Substitutions in a minibinder against a Dietzia TetR family regulator

The surface this binder covers is a mostly helical patch near the N-terminus of a TetR family transcriptional regulator from Dietzia, where aromatic side chains sit among polar residues and neighbouring loops. The binder is a helical miniprotein of 81 residues. Every structure here is generated by a model, and every effect on binding is predicted by scoring those modelled interfaces, not measured.

Target sequence: MGRPHVAKLDQPRIRAAALALVDAEGLEGMSMRRLAAALDVTPASLYFHYATKDELLDAVTAEVLADVDTSGFELGWEAGLRSWTRSLRAALAAHPRLVSVISPSPGRRADSLQRAEEVHGGLVENGWPPREATMIGAAGKYLVFGAAMGSFALGFADDPQVYADRYPHLESAHKLADRAAQVDHESFEFALDNLIVGLRERFEHVAVSRRRGPDRPGSEGGSDSRDG

Starting binder sequence: SFAAFYARLSPEGGIRLYLALFAEFRRLGDAGEDYELALEIFEALEEIAHIHRSAFEDFYESPEVKRNPALHSILQTILEG

Structure prediction before any mutation:
Amino acid sequence: MGRPHVAKLDQPRIRAAALALVDAEGLEGMSMRRLAAALDVTPASLYFHYATKDELLDAVTAEVLADVDTSGFELGWEAGLRSWTRSLRAALAAHPRLVSVISPSPGRRADSLQRAEEVHGGLVENGWPPREATMIGAAGKYLVFGAAMGSFALGFADDPQVYADRYPHLESAHKLADRAAQVDHESFEFALDNLIVGLRERFEHVAVSRRRGPDRPGSEGGSDSRDG
Amino acid sequence: SFAAFYARLSPEGGIRLYLALFAEFRRLGDAGEDYELALEIFEALEEIAHIHRSAFEDFYESPEVKRNPALHSILQTILEG
């Protein structure tokens, strides 16, 4: 008989099993002992490859986010924001129980910093002032992570008696759960479209200011409209 | 083995010995299929935790372990067994 029947453990196999375990049982159900059991190995094998659970989860996260697409910034800032936010939303929607590990801010992971560099750089290279590029990147992340925290539509009871007479503006809310995927998707796209419409309006004012030239006098005086 | 004998004289000493061996083995581990040694080291740590539970818990709660995420993670997993 040759060498043992059990395939040797490697990092891709560990990451795949960790992601599956998180998807099935959530972060509270993921421990190094549970993962070892799911792989039919000892915890020693896992610690040979990953020093901590958090190191493993960071690697899983980087892999899930690998398909986030910032290439739309080559076509302009609107196309960039659409490709980035849609692909990020799709990655998070595929693994909703991993979302609490993934911070809206870039944090320390190299993959997160690289994405922030691509988004911010894409906005600035397409004509946004750096301060506004930062706020746009933040707004895009707020929208995506808000959408990723859970289904809005599934939060409503499907019993019309819950809403009758007491909440007249919610009389149709009992129907939302039946169409949850469609409602959640359409609501995300509605918010993204309106964010871009608002940004397009602001971008026109940025462009006009640049054409008036850099020596525009008296552009901004005080800001003492503080309430006290 | 000498490591098992040493742990009977000083449980913390045994824990530190096997952790140092695991760290060195992991550092060398791109050399191939050495999971058998890693398994033996981990099993020795689990045996110390079983036999000398309170000494193991005292070490786990020490400031040294609390400041070191890698030590904290592996020792927590051993205590959960």

At the start, the binder's helix 2 lays Phe22, Phe25 and Arg26 against target Tyr47 and Phe48. Helix 3 brings Tyr35 to target Phe48, and Phe42 to target Pro43 and Ala44. From helix 6, Ser73, Ile74 and Thr77 all touch target Tyr47. Each round changes the best design so far and is compared with it.

1. What does Ser73Asp do in the binder's helix 6? The modelled interface improves. Like serine, aspartate hydrogen-bonds to target Tyr47 through both backbone and side chain, and packs against Tyr47 and Thr52. It adds a hydrogen bond to the backbone of target Lys53, while binder Tyr35 loses one to target His49. A carboxylate is a good acceptor for a backbone NH, which plausibly explains the gain. Asp73 is carried forward.

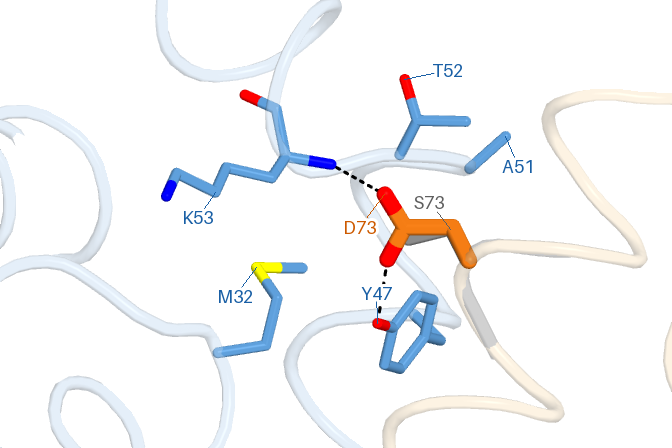
Ser73Asp beside target Tyr47, Thr52 and Lys53, with the old side chain in gray, the new one in orange and target residues in blue. Throughout, dashed lines are the polar contacts of just the one model drawn; only those that persist from model to model count as bonds in the text.

2. How does the binder fare with Phe22Asp + Asp30Trp, both in helix 2? It is far inferior by the score. Phe22 packs against target Tyr47 beforehand, and Asp30 has no lasting contact; afterwards the model cannot place the binder with confidence. Replacing an aromatic contact with a charge may be costly, but the two substitutions cannot be judged separately. Neither is kept.

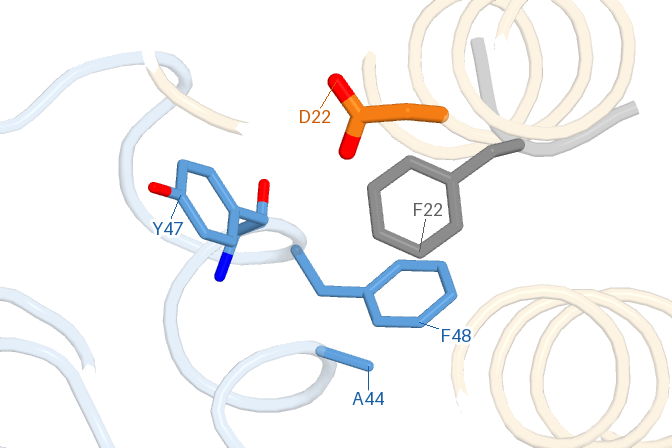
Phe22Asp with target Ala44, Tyr47 and Phe48.

3. What comes of Arg26Trp + Asp73Trp? The pair is expected to hurt badly and is dropped. Binder Arg26 hydrogen-bonds to the backbone of target Tyr47 and Phe48, and Asp73 bonds to target Tyr47 and Lys53. With bulky indoles at both sites, no reliable arrangement of the complex emerges. Two polar attachment points change at once, so neither can be singled out.

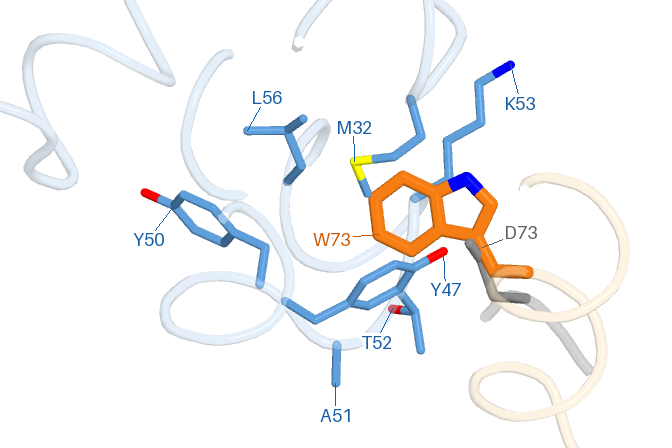
Asp73Trp among target residues including Tyr47, Thr52 and Lys53.

4. What about Arg26Phe on its own? The variant is expected to be a weaker binder. Arginine reaches from helix 2 to bond with the target backbone at Tyr47 and Phe48, and rests against Phe48 and Ala51. Phenylalanine packs against Tyr47 and Phe48 but cannot donate a side-chain hydrogen bond. That loss seems to outweigh the ring contacts, even though binder Tyr35 gains contacts with target Leu9 and His49. Arg26 stays.

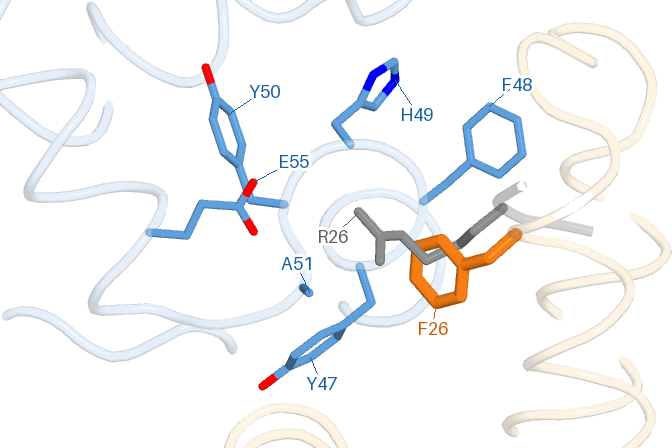
Arg26Phe near target Tyr47, Phe48 and Ala51.

5. How does Asp73Phe compare? The modelled interface deteriorates sharply. Aspartate's hydrogen bonds to target Tyr47 and Lys53 give way to a complex too uncertain to read contacts from. A large nonpolar ring probably suits this spot poorly, since it needs more room and offers the target backbone no acceptor. The substitution is discarded.

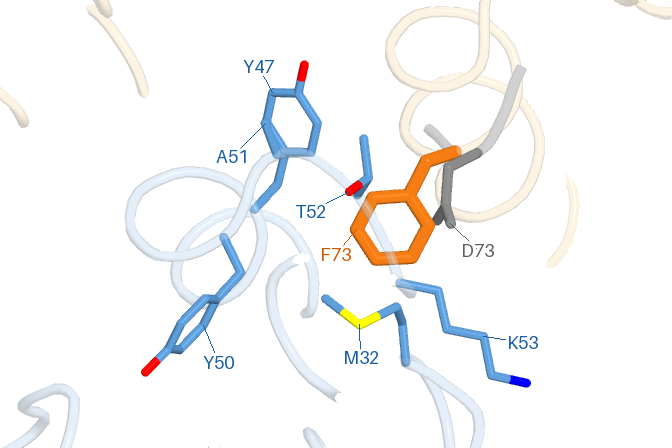
Asp73Phe with target Met32, Tyr47, Thr52 and Lys53.

6. What is the effect of Phe22Tyr? It is inferior by the score, so Phe22 remains. The ring still packs against target Tyr47, and the added hydroxyl forms hydrogen bonds to the backbone of target Ala44 and Phe48. These contacts do not explain the decline. Burying a hydroxyl can cost more than its bonds repay, though that is only a possibility here.

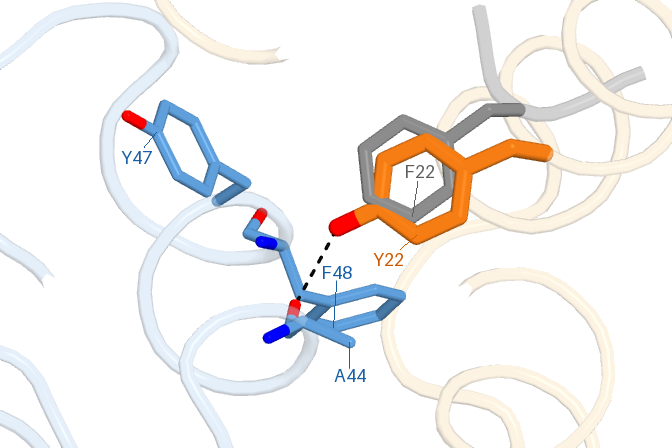
Phe22Tyr next to target Ala44, Tyr47 and Phe48.

7. What happens with Gly81Ser, at the binder's C-terminus? The score is essentially unchanged. Glycine and serine both only graze target Arg33, so the small polar side chain finds no firm partner. Elsewhere, binder Phe25 loses its packing against target Phe48 at no evident cost. The design keeps Gly81.

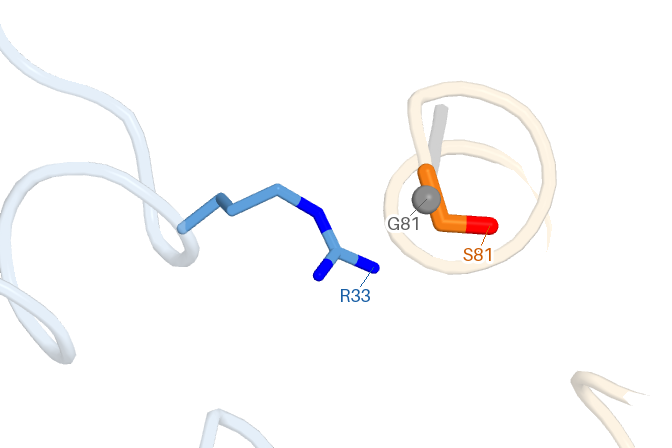
Gly81Ser and target Arg33.

8. How does Ile74Thr play out in helix 6? It is expected to hurt a great deal. Both side chains pack against target Tyr47; meanwhile binder Phe42 gains contact with that ring and binder Phe25 loses target Phe48. Those shifts hardly account for so large a drop. Threonine is smaller and more polar, so it may cover the ring less well or support the binder's own core less firmly. Ile74 is retained.

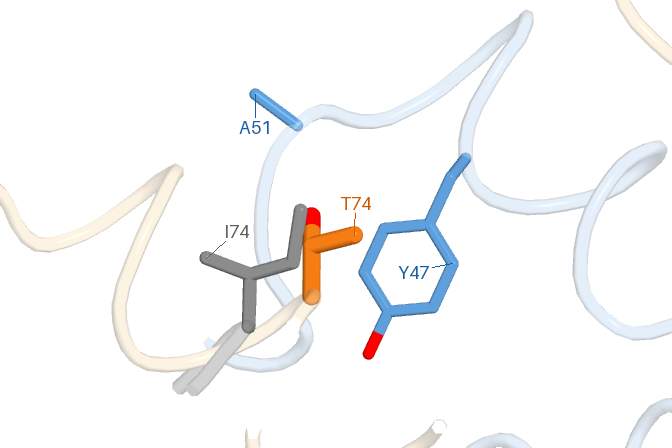
Ile74Thr beside target Tyr47 and Ala51.

9. What does Asp73Asn do? The result is far inferior by the score and is set aside. Where aspartate bonds to target Tyr47 and Lys53, asparagine leaves the binder without a trustworthy placement. The two are nearly the same size, so bulk is an unlikely cause. The amide removes the charge and turns an acceptor into a donor, which may clash with the target's donors. Charge cannot be an absolute requirement, because the smaller, neutral serine supports a defined interface.

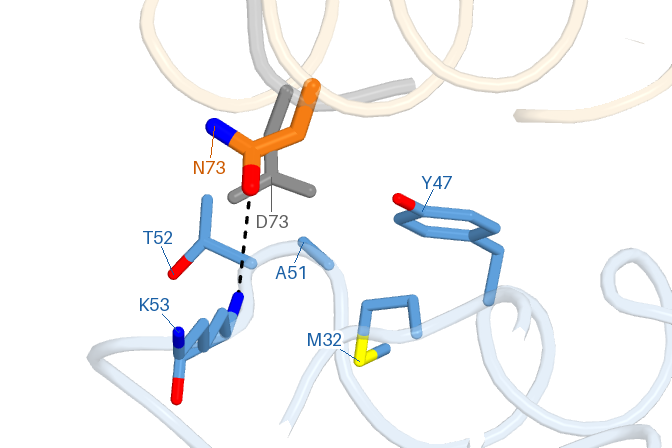
Asp73Asn with target Tyr47, Thr52 and Lys53.

10. What follows from Arg26Tyr? The modelled interface deteriorates. Like phenylalanine, tyrosine packs against target Tyr47 and Phe48, and it gives up arginine's backbone hydrogen bonds and the contact with target Ala51. Its hydroxyl supplies no replacement bond. Both results suggest that a long, flexible donor suits this site better than a rigid ring, and Arg26 stays.

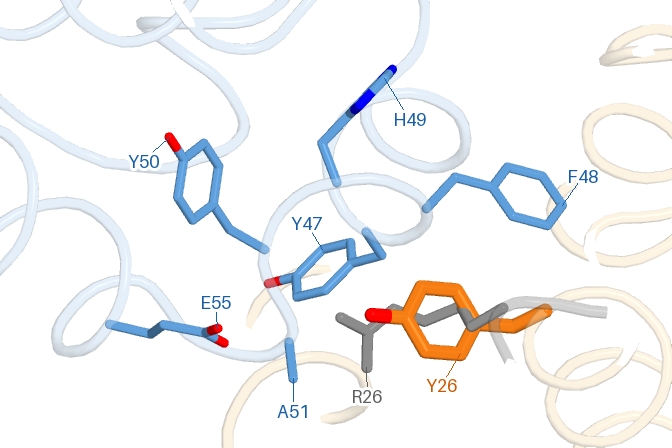
Arg26Tyr near target Tyr47, Phe48 and Ala51.

11. How do Ala31Met + Glu36Lys fare together? The pair is expected to make little difference. At position 31 in helix 2, methionine reaches target Phe48 and His49, with which alanine has no lasting contact. Position 36 in helix 3 has no persistent target partner with either charge. Binder Phe25 loses its contact with target Phe48, so one patch of packing may simply replace another. Neither substitution is adopted.

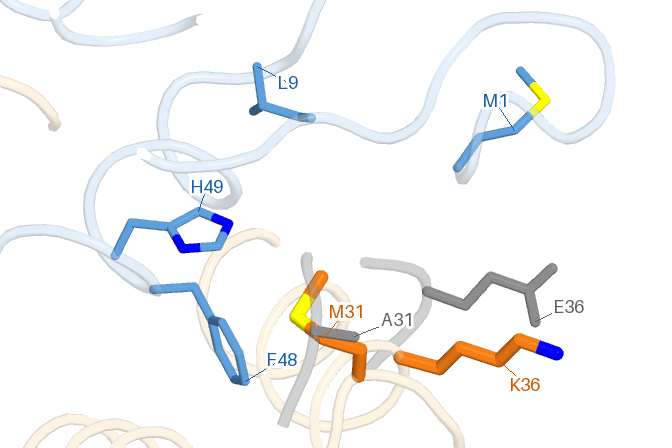
Ala31Met + Glu36Lys, with target Met1, Leu9, Phe48 and His49.

12. And what of Ala31Gly? It scores about level with the best design so far. Neither residue holds a contact with the target, and binder Phe25 again comes away from target Phe48. Glycine generally favors helices less than alanine does, but no clear penalty appears at this peripheral site. Ala31 remains.

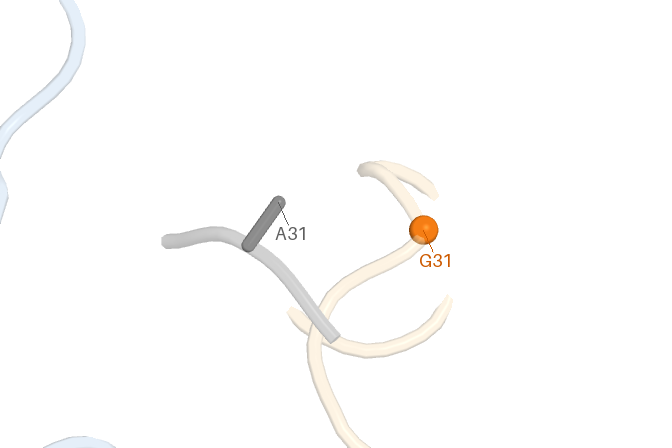
Ala31Gly, with the old binder laid onto the new pose and no target residue near enough to draw.

13. What is the result of Asp73His? The variant is expected to be a much weaker binder and is not kept. Aspartate's bonds to target Tyr47 and Lys53 are replaced by an unresolved binding mode. Histidine can hydrogen-bond, but its ring is larger and carries no negative charge. Taken with asparagine and phenylalanine, this suggests that the site demands a particular size and acceptor geometry, beyond mere polarity.

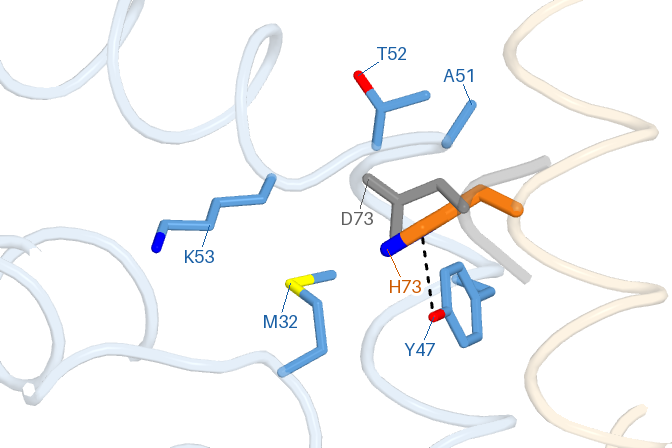
Asp73His among target Met32, Tyr47, Thr52 and Lys53.

14. What do Ala70Pro + Ile74Lys do to helix 6? The modelled interface deteriorates severely. Beforehand, Ala70 brushes target Ala51 and Thr52, and Ile74 packs against target Tyr47; afterwards the model settles on no dependable complex. Lysine puts a charge at a hydrophobic contact, which would fit the threonine result, but proline may also alter the helix. Their shares are unknown, and both are dropped.

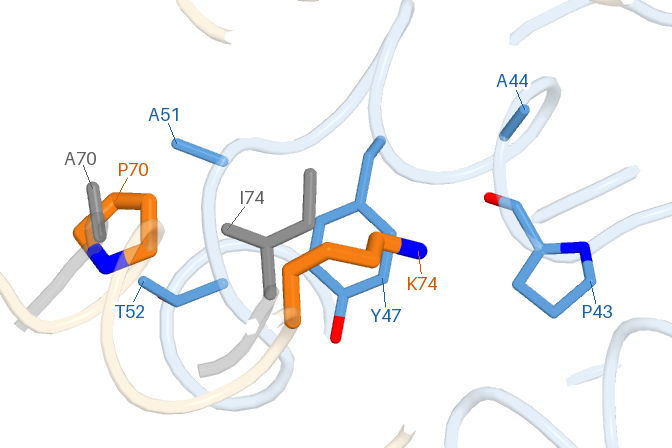
Ala70Pro + Ile74Lys laid onto the earlier design's pose, with target Tyr47, Ala51 and Thr52.

15. How does Glu80Pro fare, at the end of helix 6? It is expected to hurt. Glutamate lightly touches target Arg33, whereas proline keeps no regular target contact. Binder Tyr35 shows hydrogen bonds to target His49 and the Leu9 backbone, without rescuing the score. The cause could be a lost attraction to the arginine, or a distorted last turn near binder Thr77, which also bonds to Arg33. Glu80 stays.

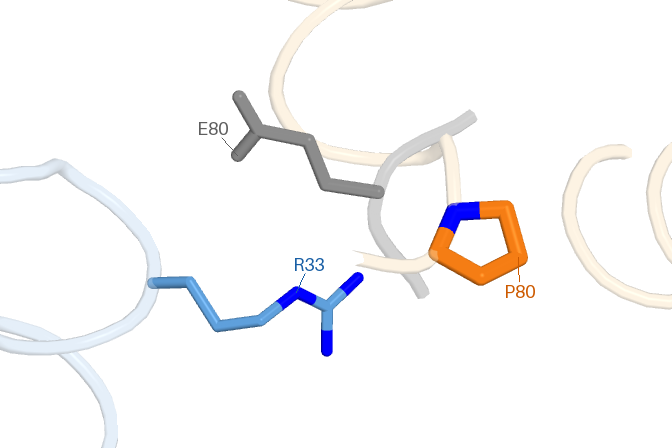
Glu80Pro and target Arg33.

16. What comes of Arg16Glu + Phe42Tyr? The pair is superior by the score. Position 16 in helix 2 has no lasting target contact before or after. In helix 3, Tyr42 keeps phenylalanine's packing against target Pro43 and Ala44 and also reaches Tyr47. Binder Phe25 gains target Tyr47 as binder Phe22 loses it, and Arg26 lets go of target Phe48. Repacking around Tyr47 is a plausible cause, but the charge reversal could act from a distance, and neither substitution is tried alone. Both are carried forward.

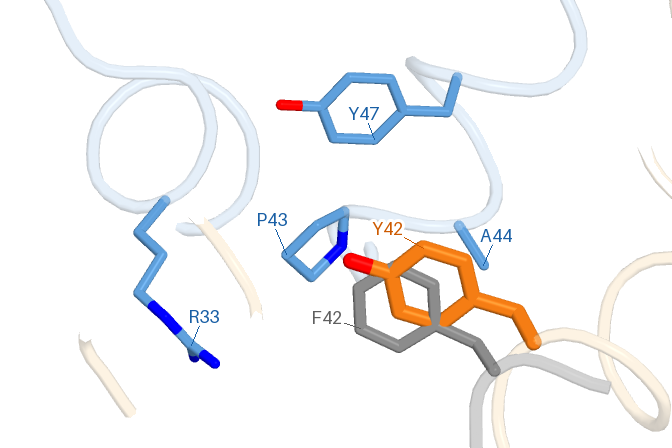
Phe42Tyr with target Arg33, Pro43, Ala44 and Tyr47.

17. What does Gly29Ala do in helix 2? The score holds roughly steady. Glycine only skims target Phe48, while alanine's methyl group packs against it. The extra contact is perhaps too small to matter, and Gly29 is kept.

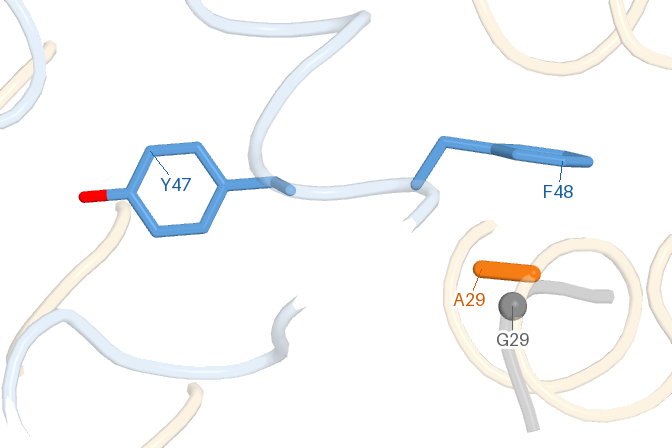
Gly29Ala beside target Tyr47 and Phe48.

The best design overall is the one from round 16, carrying Arg16Glu + Phe42Tyr + Ser73Asp. It is far superior to the start by the score, and its interface is predicted with confidence.

Final binder sequence: SFAAFYARLSPEGGIELYLALFAEFRRLGDAGEDYELALEIYEALEEIAHIHRSAFEDFYESPEVKRNPALHDILQTILEG

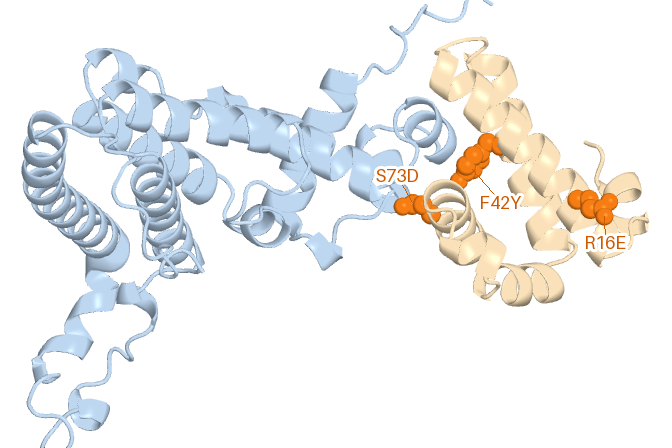
The whole final complex, with the target in pale blue, the binder in pale orange and the side chains that differ from the start as orange spheres.

The predictions favor a binder that surrounds target Tyr47. Binder Phe25, Tyr42 and Ile74 pack against it, Asp73 and Thr77 hydrogen-bond to it, and Arg26 bonds to its backbone. Alongside, binder Phe25, Tyr35 and Ala38 cover target Phe48, Tyr35 bonds to target Ser45, and Leu39 rests on target Ala44. Most of these supporting positions are never varied, so their ideal side chains remain open.

Among the positions tested, the predictions favor aspartate at 73, where it reaches the backbone of target Lys53; a long hydrogen-bond donor such as arginine at 26; and hydrophobic isoleucine at 74. Tyrosine at 42 is favored in combination with glutamate at 16, and phenylalanine is preferred to tyrosine at 22. The substitutions tried at 29, 31, 36 and 81 make little difference. The predictions argue against rings or asparagine at 73, aromatics at 26, polar residues at 74 and proline at 80. Added contacts alone do not promise a better modelled interface: what appears to count is close packing around target Tyr47, with well-matched hydrogen bonds to the backbone nearby.